# Nanobody mutations at a loop-rich site on a DUF4115 protein

A leucine in a loop of the target, a DUF4115 domain-containing protein from Sphingobacteriaceae, met residues from every complementarity-determining region (CDR) of the starting nanobody. Nothing was measured experimentally: all structures and binding effects are computational predictions.

Target sequence: MPGFVYLPGEKTQMGLPLRITYNDTDLVYQVNTSPINKTTSELEILLNGETITLQKDERSVWIQQGNGPLIDPELAQALGRSVSLRFRM

Starting nanobody: EVQLLESGGGEVQPGGSLRLSCAASGFTFGRASMSWYRQAPGKQREWVSTILMFGRTYYAESVKGRFTISRDNAKNTLYLQMSSLRAEDTAVYYCAKIVGPSGPTGYGPDTYWGQGTLVTVKP

Co-folded model of the target and the binder:
Amino acid sequence: MPGFVYLPGEKTQMGLPLRITYNDTDLVYQVNTSPINKTTSELEILLNGETITLQKDERSVWIQQGNGPLIDPELAQALGRSVSLRFRM
Amino acid sequence: EVQLLESGGGEVQPGGSLRLSCAASGFTFGRASMSWYRQAPGKQREWVSTILMFGRTYYAESVKGRFTISRDNAKNTLYLQMSSLRAEDTAVYYCAKIVGPSGPTGYGPDTYWGQGTLVTVKP
């Protein structure tokens, strides 16, 4: 079974399970937002079976939006930074 | 349908202790972030404590060190252990299921509330 495949200009990150360590806990998440590029300011993330929406504000701070369960604001930052680095936002 | 049912309120002397419970149904409790609020007669509803889905807790300054929020995901139950109770703690206590963007200490129109349980600390 081949692993994940990167194709330039496509949704290469869609459906990929990603890992983040937060407060000594390993969390697995997926990014549902596509496409992701340098102008992306809103992320929809599947975390622990729940959809979490993050919006980057004018100060480049990730703020949770929507009706998903409230997460720690520090976790929201960690997720936003992790996605930004991985997807070269 | 989200349902939250508080219990454990009653009358207590100053310095006493009570444990409040909130039985939850209609949602996946272990994935939820939950809060306690209280409302004294004639006053606005006041945030007391929050426990987030991954276990981080927050407390209002007025209750820090005296109250402990906890959850038992196997029993779908949220708890508030109250100790060193004072007359100013007299209020109806509400369990709440909270969502973004309310923040850990706030609530919004999508907050789900229980019906409350009365705590009376005698003068």

Numbering runs sequentially along each chain, without an antibody scheme. The leucine, target L70, lay near a hydrophobic patch (L27, L47, L75) and the acidic residues E50, D72 and E74. Each step made one mutation in the current lead, the best nanobody at that point, and was judged against it.

## 1. F54E

Predicted binding after F54E was far weaker. In CDR2, F54 had rested against target L27, L47, N48 and L75, whereas the variant could not be placed reliably. A charged carboxylate probably suited this leucine-rich patch poorly, and F54 was retained.

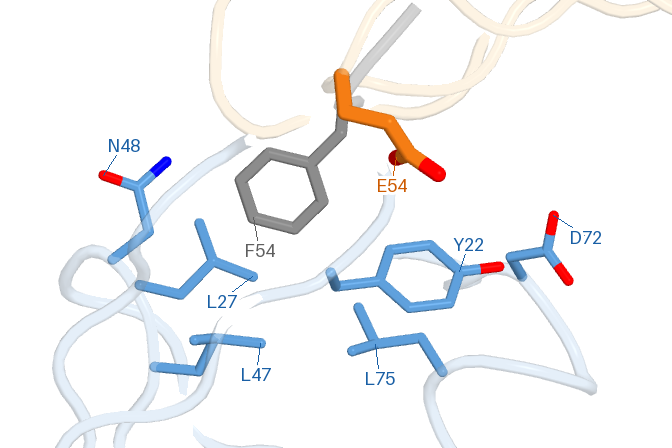
F54E overlaid on the earlier pose, with the old side chain gray, the new one orange, and target Y22, L27, L47, N48, D72 and L75 blue. Here and below, any dashes link polar atoms that lie close in one sampled model; the discussion ignores those that don't recur across predictions.

## 2. R31N

R31N, compared with the current lead, was predicted to enhance affinity. In CDR1, R31 had hydrogen-bonded to the backbone of target N48 and lain against G49 and E50. Asparagine kept the backbone bond and the E50 packing, and added a hydrogen bond to E50, suggesting that a short amide fitted well here.

Elsewhere, binder I98 reached target L70 and binder P101 reached target Q65, while binder F54 left target N48. The variant became the current lead.

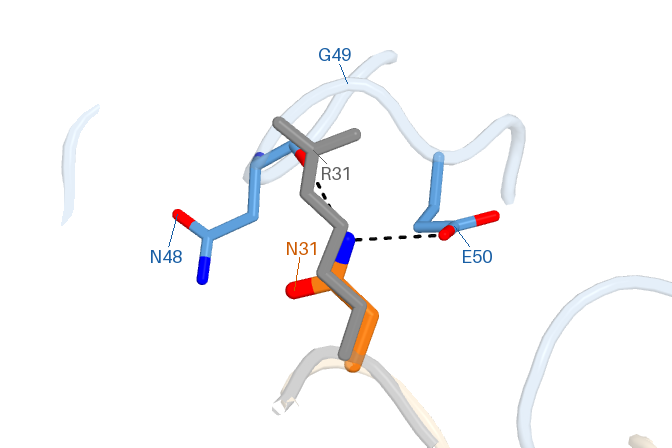
R31N beside target N48, G49 and E50.

## 3. N31Y

The computed consequence of N31Y was greatly weakened binding. N31 had hydrogen-bonded to target N48 and E50, and no dependable pose emerged with tyrosine. The bulky ring may have been unable to reproduce that close polar fit.

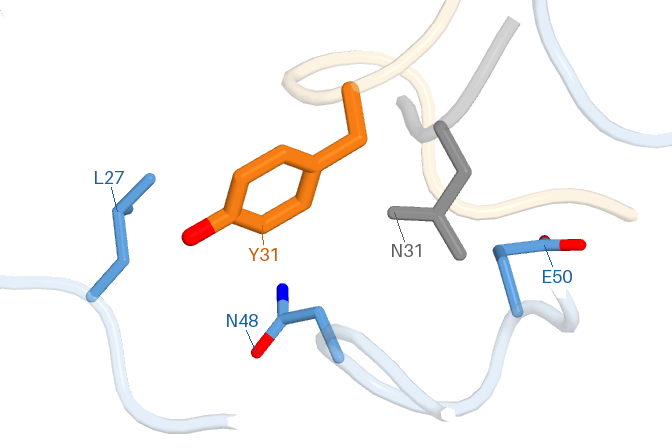
N31Y with target L27, N48 and E50.

## 4. M53W

Modelled binding after M53W was much weaker. M53 in CDR2 had lain against target N48 and P69, but the variant's placement was uncertain. A rigid indole plausibly needed more room than the flexible methionine.

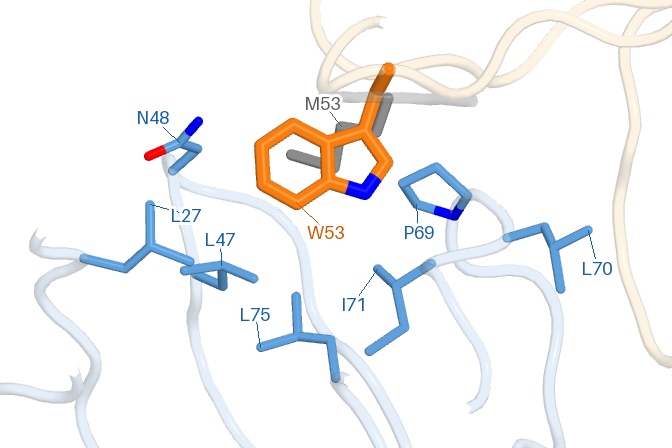
M53W overlaid on the earlier pose, near target L27, L47, N48, P69, L70, I71 and L75.

## 5. M53N

Relative to the current lead, M53N was predicted to reduce affinity sharply. No reliable arrangement replaced methionine's contacts with target N48 and P69. As both a larger aromatic and a shorter polar residue fared poorly, the position appeared to favor a pliable, nonpolar chain.

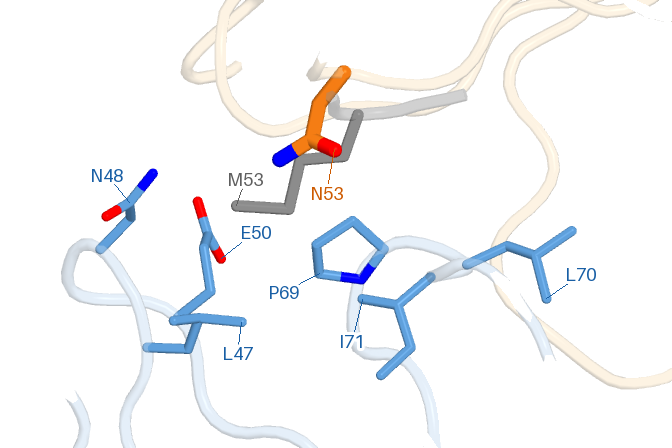
M53N overlaid on the earlier pose, near target L47, N48, E50, P69, L70 and I71.

## 6. N31I

The expected consequence of N31I was weakened binding. The variant's pose was unresolved, but an isoleucine side chain cannot form hydrogen bonds like those from N31 to target N48 and E50. Its branching close to the backbone may also have been awkward.

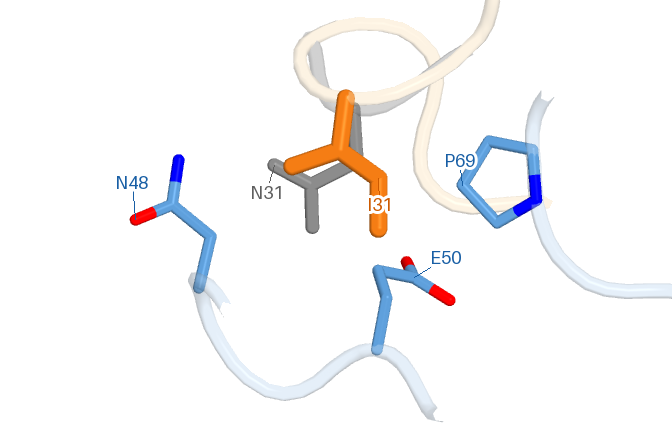
N31I overlaid on the earlier pose, beside target N48, E50 and P69.

## 7. S33L

Binding after S33L was predicted to be far weaker. S33 in CDR1 had touched target L70 and hydrogen-bonded to its backbone, while the variant gave no trustworthy pose. Leucine removed the hydroxyl and probably crowded this close approach to the loop.

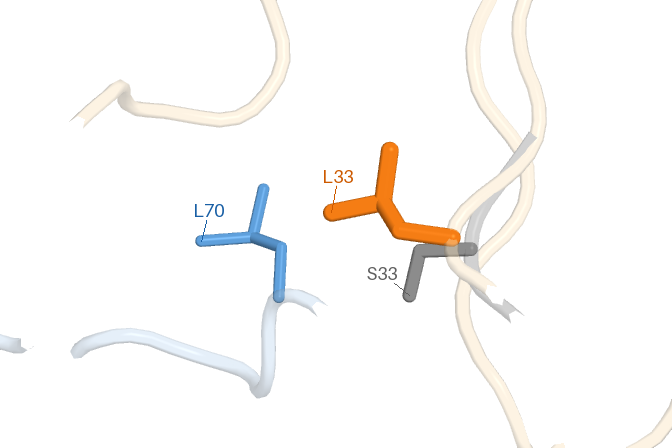
S33L overlaid on the earlier pose, next to target L70.

## 8. P101A

Against the current lead, P101A was predicted to enhance affinity. P101 in CDR3 had sat against target Q65 and G66, whereas alanine only grazed G66 and L70. Binder S33 and I98 also lost their packing with target L70, as did binder L52 with target D72.

These losses did not explain the gain, although removing proline's backbone constraint may have relaxed CDR3. P101A was carried forward with R31N.

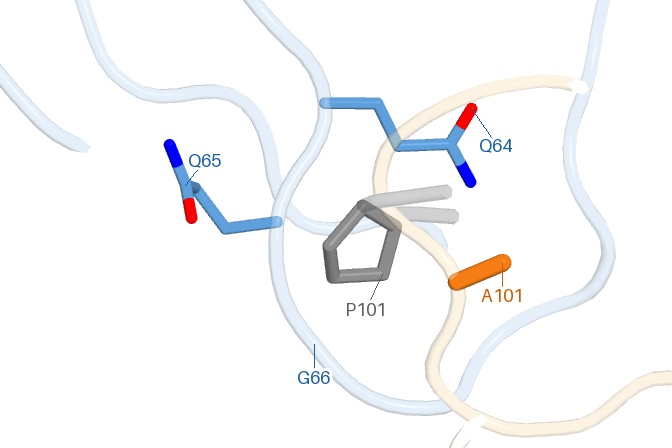
P101A beside target Q64, Q65 and G66.

## 9. S33Y

The modelled consequence of S33Y was severely weakened binding. Tyrosine lay against target L70 but lacked serine's hydrogen bond to that residue's backbone. Its hydroxyl, at the far end of a ring, was presumably too distant to substitute.

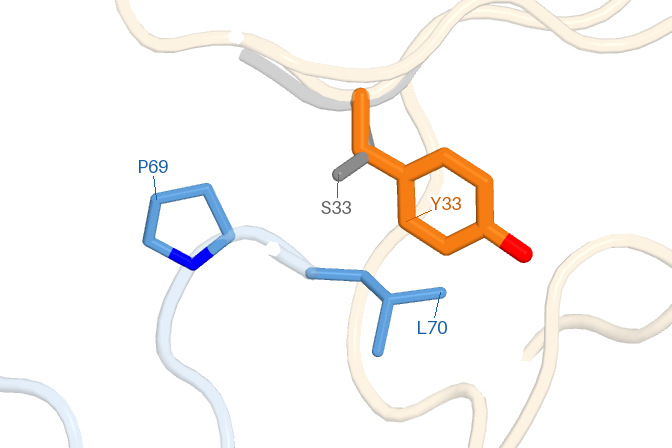
S33Y with target P69 and L70.

## 10. F54L

Computed binding after F54L was weaker. Phenylalanine had covered target L27, L47 and L75, while leucine met target Y22 instead. Binder L52 regained target D72, and binder M53 exchanged target N48 for L47. Hydrophobicity alone seemed insufficient, perhaps because spanning the patch required a broad ring.

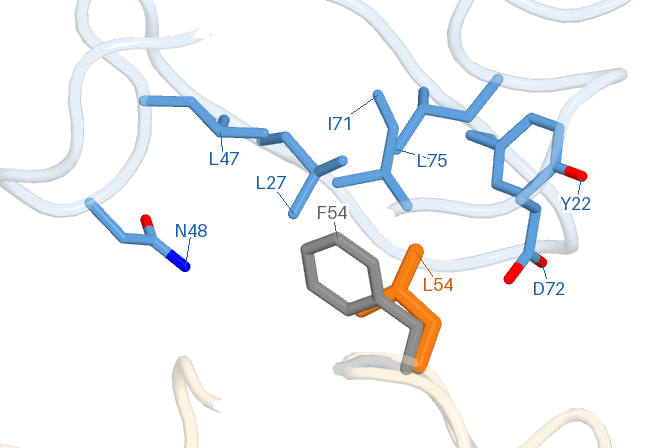
F54L among target Y22, L27, L47, N48, I71, D72 and L75.

## 11. F29V

F29V was predicted to improve affinity over the current lead. Neither residue at this CDR1 position made a persistent target contact. However, packing appeared between binder S33 and target L70, binder L52 and target I71, and binder M53 and target E50, while binder N31 lost its hydrogen bond to E50.

The smaller side chain may have acted indirectly, by changing how the binding loops settled. F29V joined R31N and P101A in the current lead.

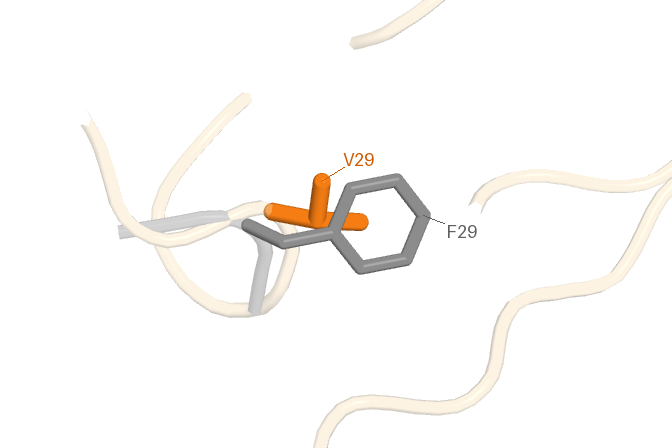
F29V, with no target residue near enough to be drawn.

## 12. R56G

The predicted consequence of R56G was greatly weakened binding. R56 in CDR2 had formed a salt bridge with target E74 and leaned on D72, whereas glycine merely brushed D72. Binder S33 also lost its hydrogen bond to the target L70 backbone. A new hydrogen bond from binder Y58 to target D72 apparently could not offset these losses at an acidic surface suited to arginine.

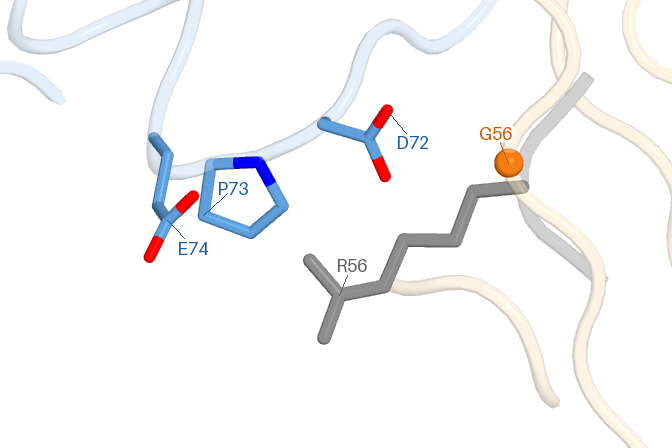
R56G near target D72, P73 and E74.

## 13. D110N

Modelled binding after D110N was about the same. D110 in CDR3 had by then only a glancing contact with target N67, and asparagine made no lasting one. The charge seemed to matter little at this peripheral position, and the current lead kept D110.

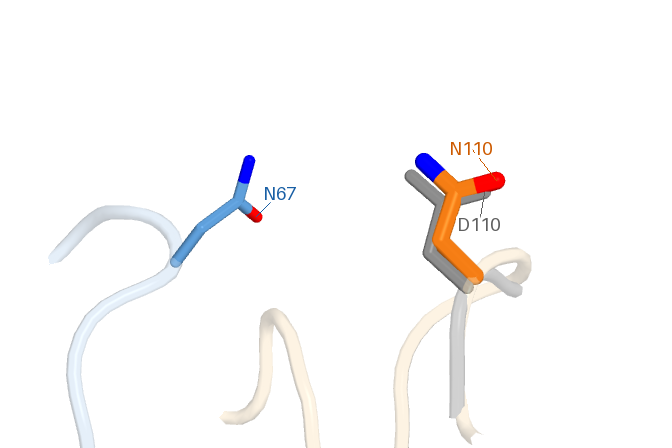
D110N beside target N67.

## 14. N31L

N31L, compared with the current lead, was predicted to roughly preserve affinity. N31 now simply rested against target E50, and leucine lightly touched N48, E50 and P69. With no hydrogen bond left to lose, a nonpolar residue of similar shape may have sufficed. Isoleucine had been tested in an earlier lead, so the two were not directly comparable. N31 was retained.

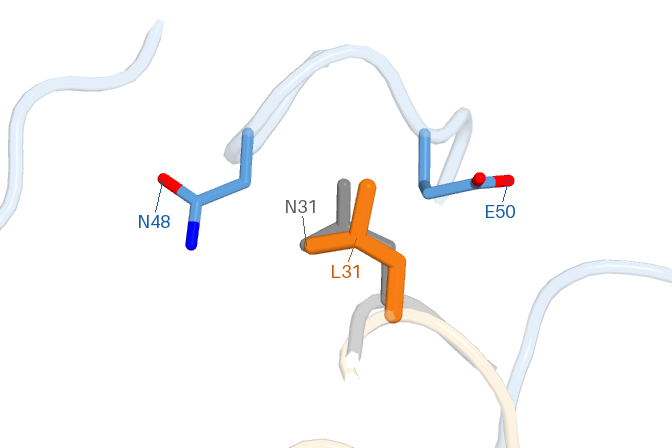
N31L with target N48 and E50.

## 15. S33A

The computed consequence of S33A was weakened binding. Alanine still met target L70 but lost serine's hydrogen bond to its backbone and the contact with target P69. Binder L52 also parted from target I71. Because alanine adds no bulk, the result pointed to a role for the hydroxyl itself.

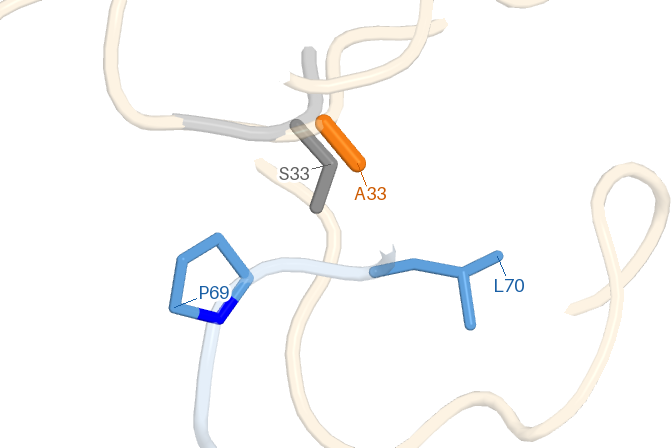
S33A next to target P69 and L70.

## 16. T105G

Predicted binding after T105G was weaker. Neither residue at this CDR3 position consistently touched the target, so contacts offered no explanation. Glycine may have made the loop too flexible.

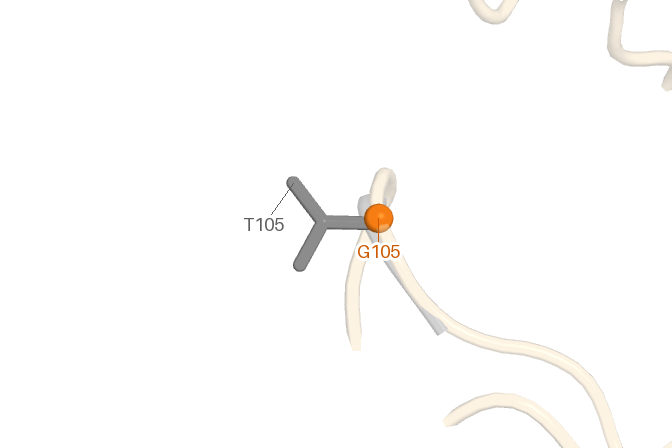
T105G, with no target residue within drawing range.

## 17. N31S

Relative to the current lead, N31S was expected to reduce affinity. Asparagine's packing against target E50 gave way to faint contacts with E50 and P69, although binder P104 gained a contact with target L70. Serine was probably too short to fill the space that asparagine or leucine occupied.

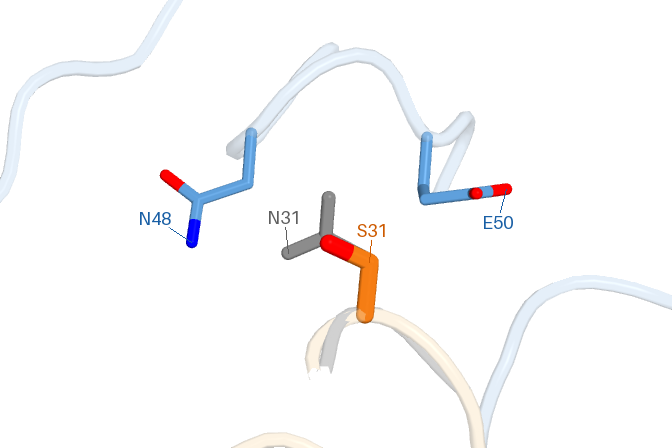
N31S beside target N48 and E50.

## The resulting design and the target's preferences

The best design combined F29V, R31N and P101A. It was predicted to bind far better than the starting nanobody, and its interface was modelled with confidence.

Final nanobody: EVQLLESGGGEVQPGGSLRLSCAASGFTVGNASMSWYRQAPGKQREWVSTILMFGRTYYAESVKGRFTISRDNAKNTLYLQMSSLRAEDTAVYYCAKIVGASGPTGYGPDTYWGQGTLVTVKP

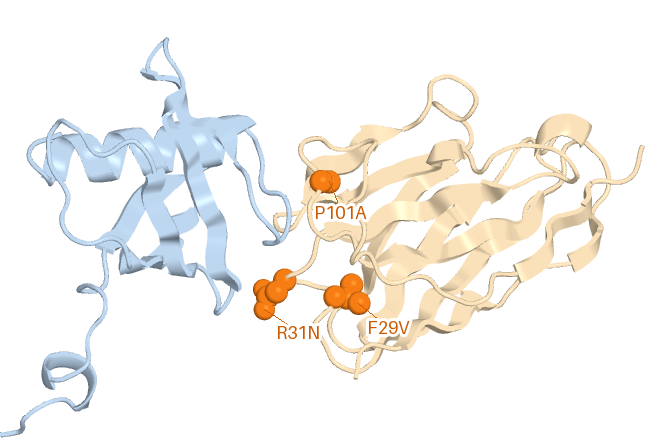
The final complex, with the target pale blue, the binder pale orange and the side chains that differ from the start as orange spheres.

The predictions favored an interface carried by binder S33 and CDR2. Position 33 preferred a small hydroxyl side chain that could hydrogen-bond to the backbone of target L70. Position 53 preferred flexible, nonpolar methionine, which finally lay against target L47, N48, E50, P69 and I71 and shared a main-chain hydrogen bond with L70. Position 54 favored an aromatic ring over target L27, L47, I71 and L75, and position 56 a long, positive side chain paired with target E74. Binder L52 against target L70 and I71, and binder V99 against target N67, also contributed contacts but were never varied.

Around this core, the predictions favored a medium-sized residue at binder position 31, either asparagine or leucine, together with valine at 29, alanine at 101 and threonine over glycine at 105. They disfavored added bulk or loss of the hydroxyl at 33, tryptophan or asparagine at 53, an acidic or smaller aliphatic residue at 54, removal of the arginine side chain at 56, and tyrosine, isoleucine or serine at 31.